# Side-chain swaps in a nanobody against a DUF4296 protein

The target was a DUF4296 domain-containing protein from a Saprospiraceae bacterium: MKHWLCLLALGVCLLASSCSEETTLVIPEEELVPVLVDIHLAEAMAQKLYGELKDTVSQTYYEQIFTIHHITREQFDEAYQQLQDDPKLMFQVYEKVLEEINRQEAQVK

The starting binder was a 115-residue nanobody: QVQLQESGGGLVQAGGSLRLSCAASGSISNFLLTTWYRQAPGKQREWVATMLRFGSIVYASSVEGRFTLSRDNAKNTVYLQMNSLKPEDTAVYYCNLDGGSGSYWGQGTQVTVSS

Predicted complex (target, then binder):
Amino acid sequence: MKHWLCLLALGVCLLASSCSEETTLVIPEEELVPVLVDIHLAEAMAQKLYGELKDTVSQTYYEQIFTIHHITREQFDEAYQQLQDDPKLMFQVYEKVLEEINRQEAQVK
Amino acid sequence: QVQLQESGGGLVQAGGSLRLSCAASGSISNFLLTTWYRQAPGKQREWVATMLRFGSIVYASSVEGRFTLSRDNAKNTVYLQMNSLKPEDTAVYYCNLDGGSGSYWGQGTQVTVSS
């Protein structure tokens, strides 16, 4: 008789855990979005560059961005892996990233 | 639509200094790249220095240690301090702002370094 109550209590705990399937990013979304924006803008510009300028920019922009945003490479890699493991969250984050990129490009036109 | 105006060029003796300015008609803080190029007669345009939007600065090896790039966001102006000038630095110097989808150029300012 008490085995059924323990199984029901365990099942309720599992269902409650399933109801909170939201990934907790190691870098909060509101901080991660600007980082991703800067990375993608820098990558897009580096593709248009040549010679010594391209080599120098390509070698340095990640660490420069991490320094400005006060994060480490390790924190970023973990956060990005979390996005790759949660496609819904990745879509939500990248909607905001693309929106912000478009907003910034409009300001320089 | 951003308009750029270079100034500060001129004639200087070798070993001397000049400060170039690039004044923009609008905000410069959102451009991805702020770059100085130079072009001598009969030569291809040469990269000199670039500031990334994040404030980081990179220099061509030919000018590193002699030239300093800076900006004043409140004045929407980029500066190129050129020290220890050599005759090889003689060129028209161009300012470029690049925002990803488009870029803006000034008309250039002549720098002439005599020996």
């Amino acid at each position: 008789m008490k085995h059924w109550l323990c199984l029901l209590a365990l099942g309720v705990c599992l269902l409650a855990s399933s109801c909170s399937e939201e990934t907790t990013l190691v870098i909060p979304e509101e901080e991660l979005v600007p980082v991703l924006v800067d990375i993608h803008l820098a990558e897009a510009m580096a593709q248009k560059l040549y010679g010594e300028l391209k080599d120098t920019v390509s070698q340095t922009y990640y660490e420069q961005i991490f320094t400005i945003h006060h994060i480490t490479r390790e924190q970023f890699d973990e956060a990005y892996q979390q996005l790759q493991d949660d496609p819904k969250l990745m879509f939500q984050v990248y909607e905001k990233v693309l929106e912000e990129i478009n907003r910034q490009e409009a300001q320089v036109k | 639509q951003v308009q750029l105006q270079e100034s500060g060029g001129g004639l200087v003796q070798a070993g001397g200094s000049l400060r170039l300015s690039c004044a923009a008609s609008g905000s410069i803080s959102n451009f991805l790249l702020t770059t100085w190029y130079r072009q001598a007669p009969g030569k291809q345009r040469e990269w000199v220095a670039t500031m990334l939007r994040f404030g980081s600065i990179v220099y061509a090896s030919s000018v590193e240690g002699r030239f300093t790039l800076s900006r004043d966001n409140a004045k929407n102006t980029v500066y190129l301090q050129m020290n220890s000038l050599k005759p090889e630095d003689t060129a028209v110097y161009y300012c470029n702002l690049d925002g990803g989808s488009g870029s803006y150029w000034g008309q250039g300012t002549q720098v002439t370094v005599s020996s």

The site was mostly helical. The nanobody's CDR2 and nearby framework lay along target residues E52 to I68 and reached D38 and A42. CDR1 covered target L41, M45 and L49, while CDR3 touched target K48 and V108. Numbering is sequential along each chain and follows no antibody scheme.

All structures and binding outcomes here were computed rather than measured. Each variant was compared with the template, meaning the best design up to that point.

## T50R

The CDR2 swap T50R gave what was predicted to be a far worse binder. Threonine had rested against target L53, and with arginine there was no reliable model of the complex. A long, charged side chain probably fitted poorly beside that leucine.

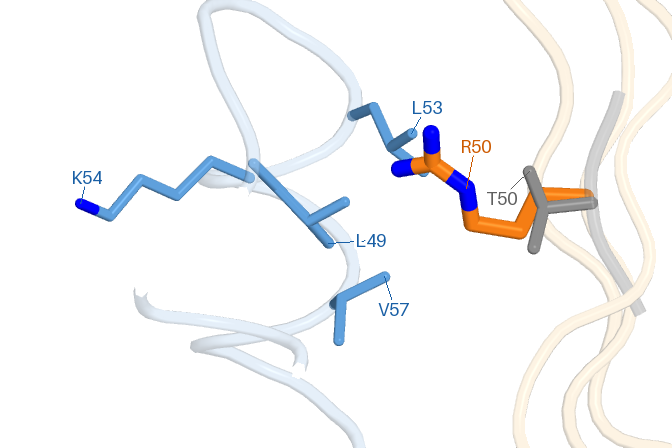
T50R laid onto the earlier pose, with the old side chain gray, the new one orange, and target L49, L53, K54 and V57 blue. Throughout, dashed lines are the polar contacts of just the one model drawn; the description keeps to bonds found in a majority of the models.

## T50V

Once T50V was made instead, the predicted interaction was undermined. Valine is close to threonine in size and might have been expected to suit target L53, yet the binder could not be placed with confidence. The hydroxyl may have mattered, though the contacts did not show how. T50 stayed.

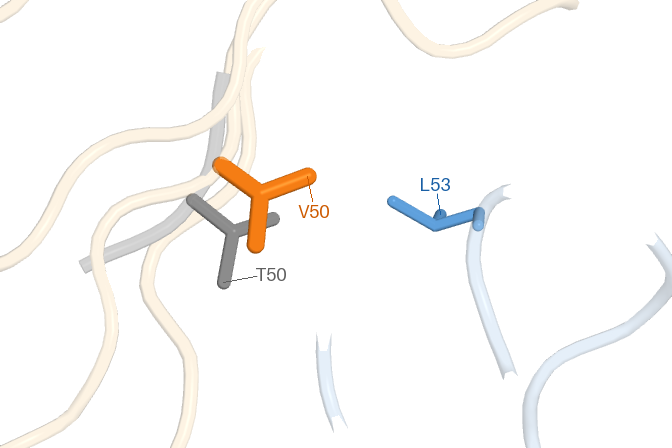
T50V beside target L53.

## F54V

With F54V in CDR2, the binder was expected to hold the target more loosely. The phenylalanine ring had lain against target D38, A42, I65 and I68. The variant gave no trustworthy pose, but valine was plausibly too short to span that patch. The template kept its ring.

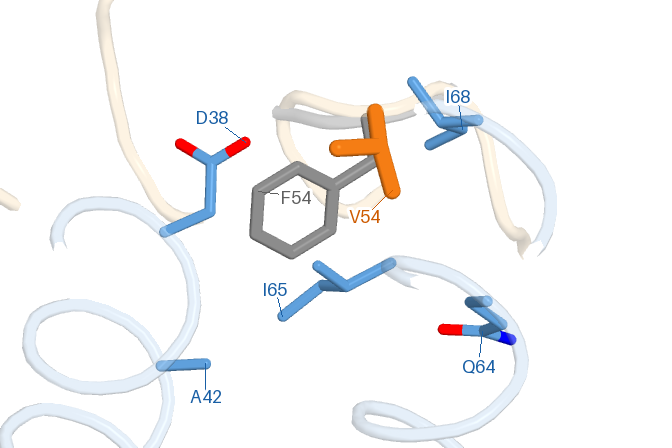
F54V laid onto the earlier pose, among target D38, A42, Q64, I65 and I68.

## G100W

Predicted affinity for the CDR3 variant G100W stayed about the same. Glycine's backbone hydrogen bond to target K48 gave way to tryptophan packing against target L41, E105 and V108. The pose shifted, bringing binder L52 against target T60 and Y61 but costing other contacts, including the hydrogen bond from binder N30 to target Q107. Gains and losses may have cancelled, and the swap was not kept.

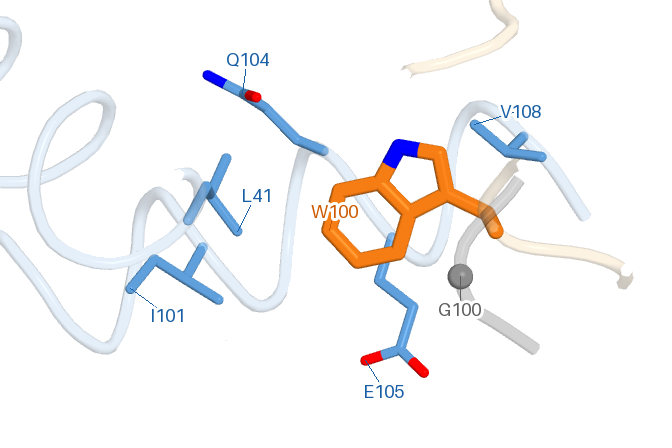
G100W near target L41, E105 and V108, with the old binder laid onto the new pose.

## L52N

For L52N in CDR2, the computed verdict was a badly impaired binder. Leucine had made a hydrophobic contact with target V57, and no convincing complex emerged with asparagine. An amide would probably have had to shed water there without gaining a hydrogen-bond partner. The starting design remained the template.

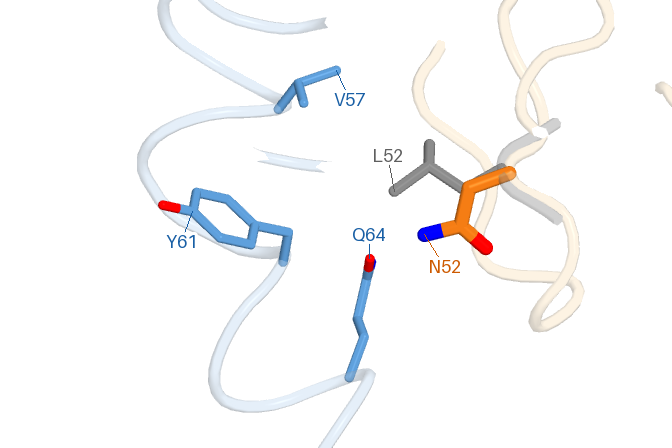
L52N laid onto the earlier pose, near target V57, Y61 and Q64.

## S56A and G100L

Together, S56A in CDR2 and G100L in CDR3 gave a better predicted binder. Alanine sat against target Q64, as serine had. Leucine traded glycine's hydrogen bond to target K48 for packing against target L41, Q104 and E105. Binder S101 also met target V108, while contacts with target Q107 and A42 lapsed.

Burying more nonpolar surface could explain the gain, since even glutamine and glutamate offer carbon stems to pack against, but neither swap was tested alone. Both entered the template.

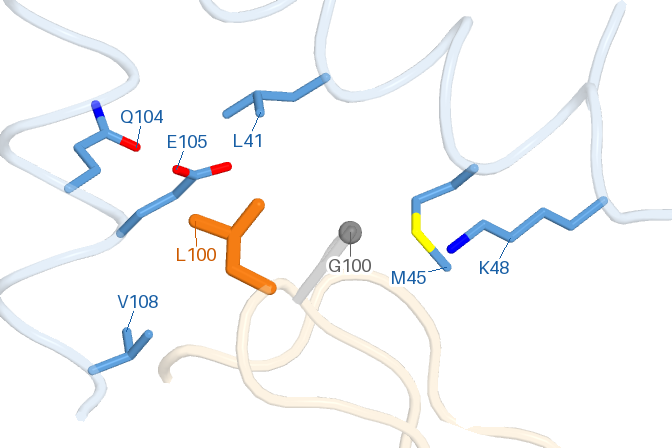
G100L among target L41, M45, K48, Q104, E105 and V108.

## Y59H

Once Y59H was made in CDR2, the modelled interaction was essentially preserved. Either ring only grazed target E52, so the position probably contributed little. The template kept tyrosine.

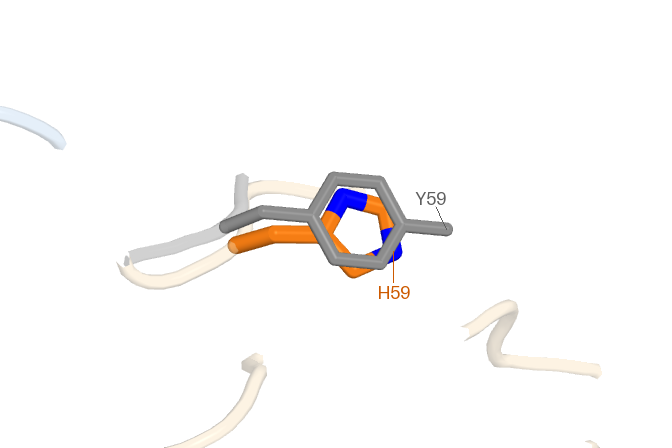
Y59H, with no target residue near enough to draw.

## L100R

With L100R in CDR3, the nanobody was predicted to bind more loosely. Arginine formed a salt bridge with target E105 but gave up leucine's contacts with target L41 and Q104, and binder S101 left target V108. The charge pair apparently did not repay the lost packing, and leucine stayed.

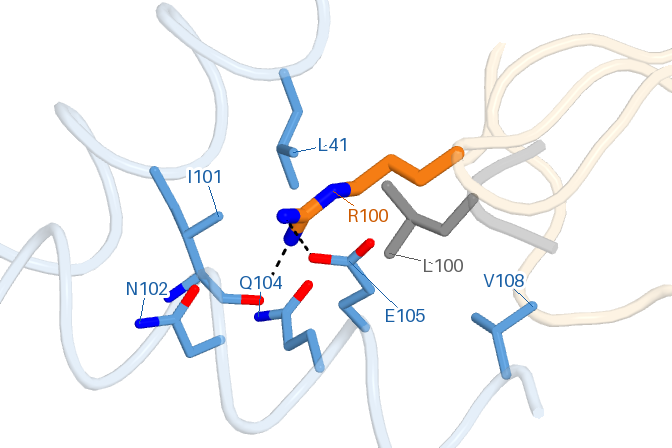
L100R near target L41, Q104, E105 and V108.

## V58A

Predicted affinity fell sharply for V58A in CDR2. Valine had leaned on target T56, and the alanine variant had no dependable pose. Removing two methyl groups may have taken away a small but important support. The swap was dropped.

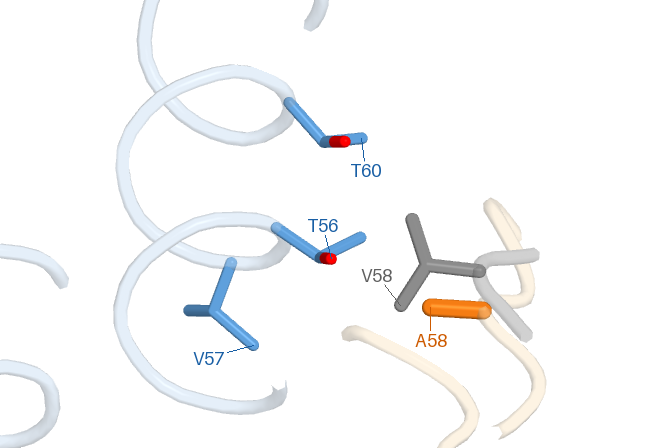
V58A beside target T56, V57 and T60.

## F54I and L100I

For F54I in CDR2 with L100I in CDR3, the computed verdict was a roughly equivalent binder. Binder I54 lost the ring's contact with target D38 and a backbone hydrogen bond to target Q64, but packed against Q64, I65 and I68. Binder I100 moved from target L41 and Q104 to A44 and M45, adding backbone hydrogen bonds to target K48 and E105. Both swaps may have been neutral, or one may have offset the other. Neither was carried forward.

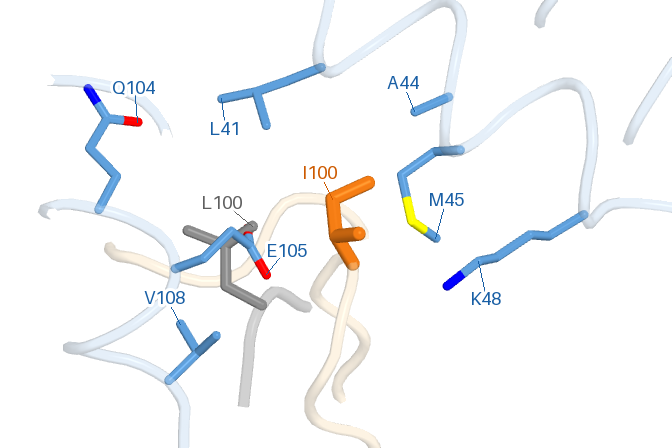
L100I among target L41, A44, M45, K48, Q104 and E105.

## A56L

The CDR2 swap A56L produced a worse predicted binder. Leucine, like alanine, touched only target Q64. Elsewhere, contacts were reshuffled: binder F54 regained target A42, for instance, while binder D98, L100 and S101 lost target M45, Q104 and V108, respectively. The extra bulk may have unsettled CDR3 from a distance, though the contacts gave no clear cause. Alanine stayed.

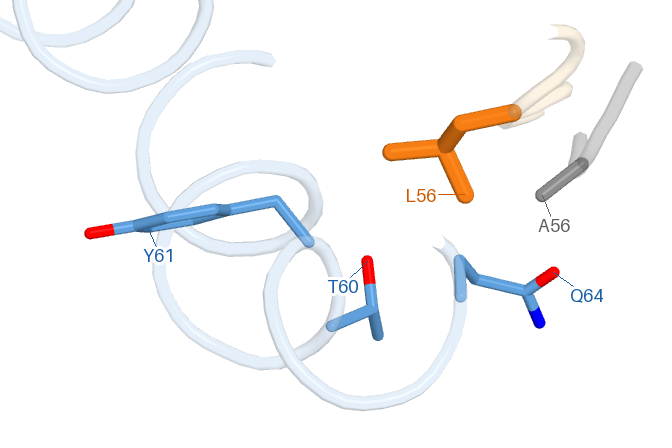
A56L near target T60, Y61 and Q64.

## G99S

Once G99S was made in CDR3, the predicted interaction was strengthened. Glycine had only brushed target M45. Serine hydrogen-bonded to target E105, made a backbone hydrogen bond to target K48 and sat against target V108. Next door, binder L100 exchanged target Q104 for A44 and M45. A hydroxyl is a compact partner for a carboxylate, which probably suited this spot. S99 joined the template.

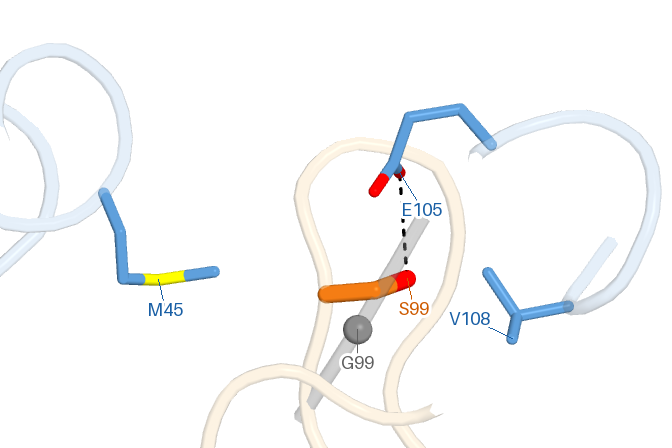
G99S beside target M45, E105 and V108.

## F54W

With F54W in CDR2, the nanobody was predicted to bind far more tightly. In this template, phenylalanine had touched only target D38 and I68. Tryptophan kept both, reached target L41, A42, Y61, Q64 and I65, and hydrogen-bonded to D38, although binder R53 lost its salt bridge to that aspartate.

The indole seemed to meet both needs of this pocket, with a broad face for the hydrophobic lining and an NH for the acidic side chain. W54 was carried forward.

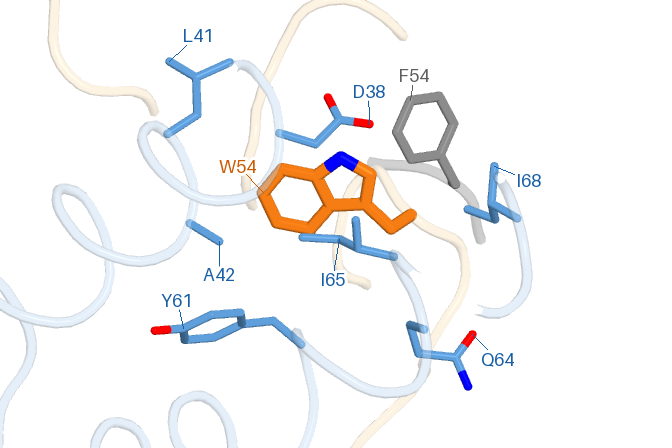
F54W among target D38, L41, A42, Y61, Q64, I65 and I68.

## V58Y

Predicted affinity dropped steeply for V58Y in CDR2. Tyrosine reached beyond target T56 to L53 and V57, but binder W47 lost target E52 and T56, and binder T50 lost target L53. The ring probably won its contacts by displacing its neighbours. Given the alanine result, this suggested a narrow tolerance for size, and valine stayed.

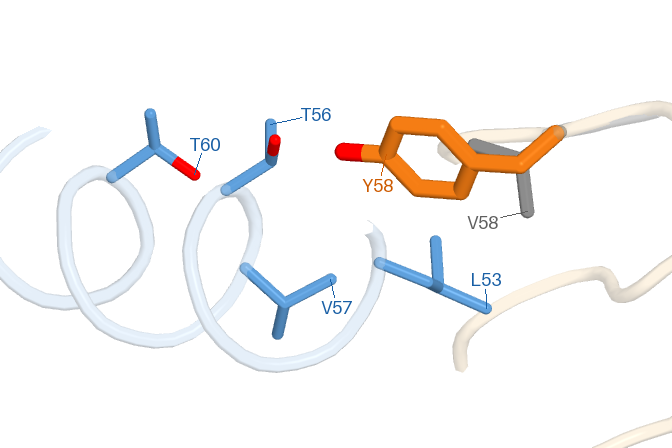
V58Y near target L53, T56, V57 and T60, with the old binder laid onto the new pose.

## L32V

For L32V in CDR1, the computed verdict was a comparable binder. The shorter side chain kept target M45 but no longer reached L41, and binder L100 lost a backbone hydrogen bond to target K48. Binder W54 and L100 also covered target L41, which may have softened the loss. The template was unchanged.

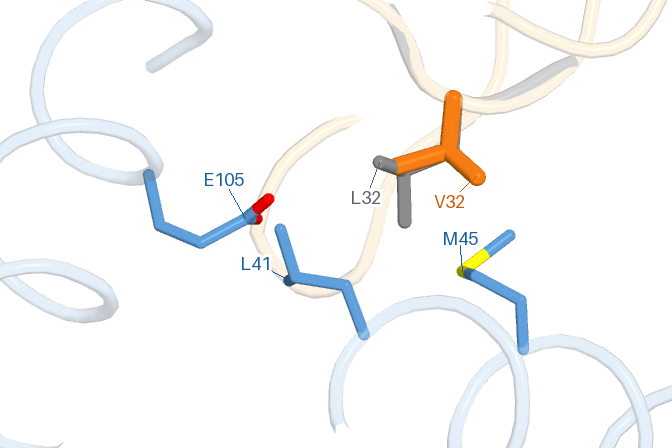
L32V near target L41, M45 and E105.

## S99K

The CDR3 swap S99K gave a binder predicted to be worse. Lysine lay against target E105 without forming a salt bridge, and lost serine's hydrogen bond to it and contact with target V108. Binder R53 recovered its salt bridge to target D38, but binder S101 left target K109, and binder Y104 lost its hydrogen bond to the target V108 backbone. Lysine was probably too long here despite its complementary charge, so serine stayed.

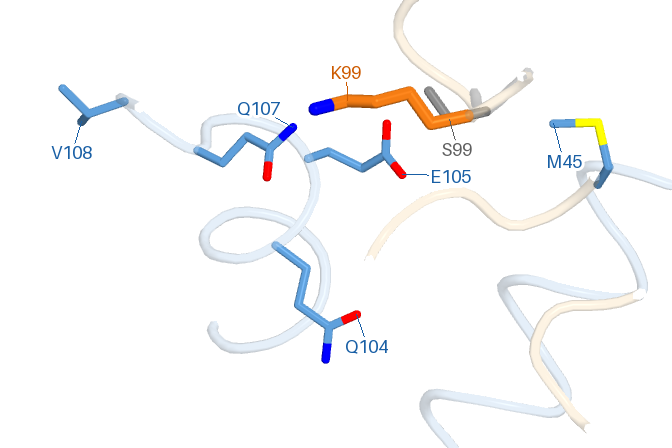
S99K near target M45, Q104, E105, Q107 and V108.

## The final design and what the target favored

The best design carried F54W, S56A, G99S and G100L, and was predicted to bind far better than the start: QVQLQESGGGLVQAGGSLRLSCAASGSISNFLLTTWYRQAPGKQREWVATMLRWGAIVYASSVEGRFTLSRDNAKNTVYLQMNSLKPEDTAVYYCNLDSLSGSYWGQGTQVTVSS

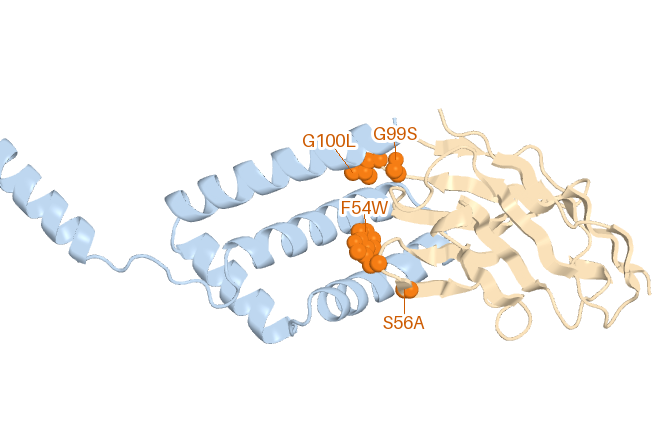
The final complex, with the target pale blue, the binder pale orange, and the F54W, S56A, G99S and G100L side chains as orange spheres.

The predictions favored a large aromatic hydrogen-bond donor, tryptophan, at binder position 54, in the pocket around target D38, A42, I65 and I68. In CDR3 they favored a small polar residue at 99, facing target E105, and a medium aliphatic one at 100, over target L41 and M45. Binder position 56 did better with alanine than with leucine, although the gain from A56 and L100 was seen only as a pair.

Along target L53, T56 and V57, the predictions favored keeping binder T50, V58 and L52, a threonine and two aliphatic residues for which every replacement tried fared worse. Binder positions 32 and 59 each tolerated a conservative swap. The changes to avoid were long cationic side chains at 50, 99 or 100, even with a target glutamate nearby, a polar amide at 52, valine at 50 or 54, and a much smaller or larger residue at 58.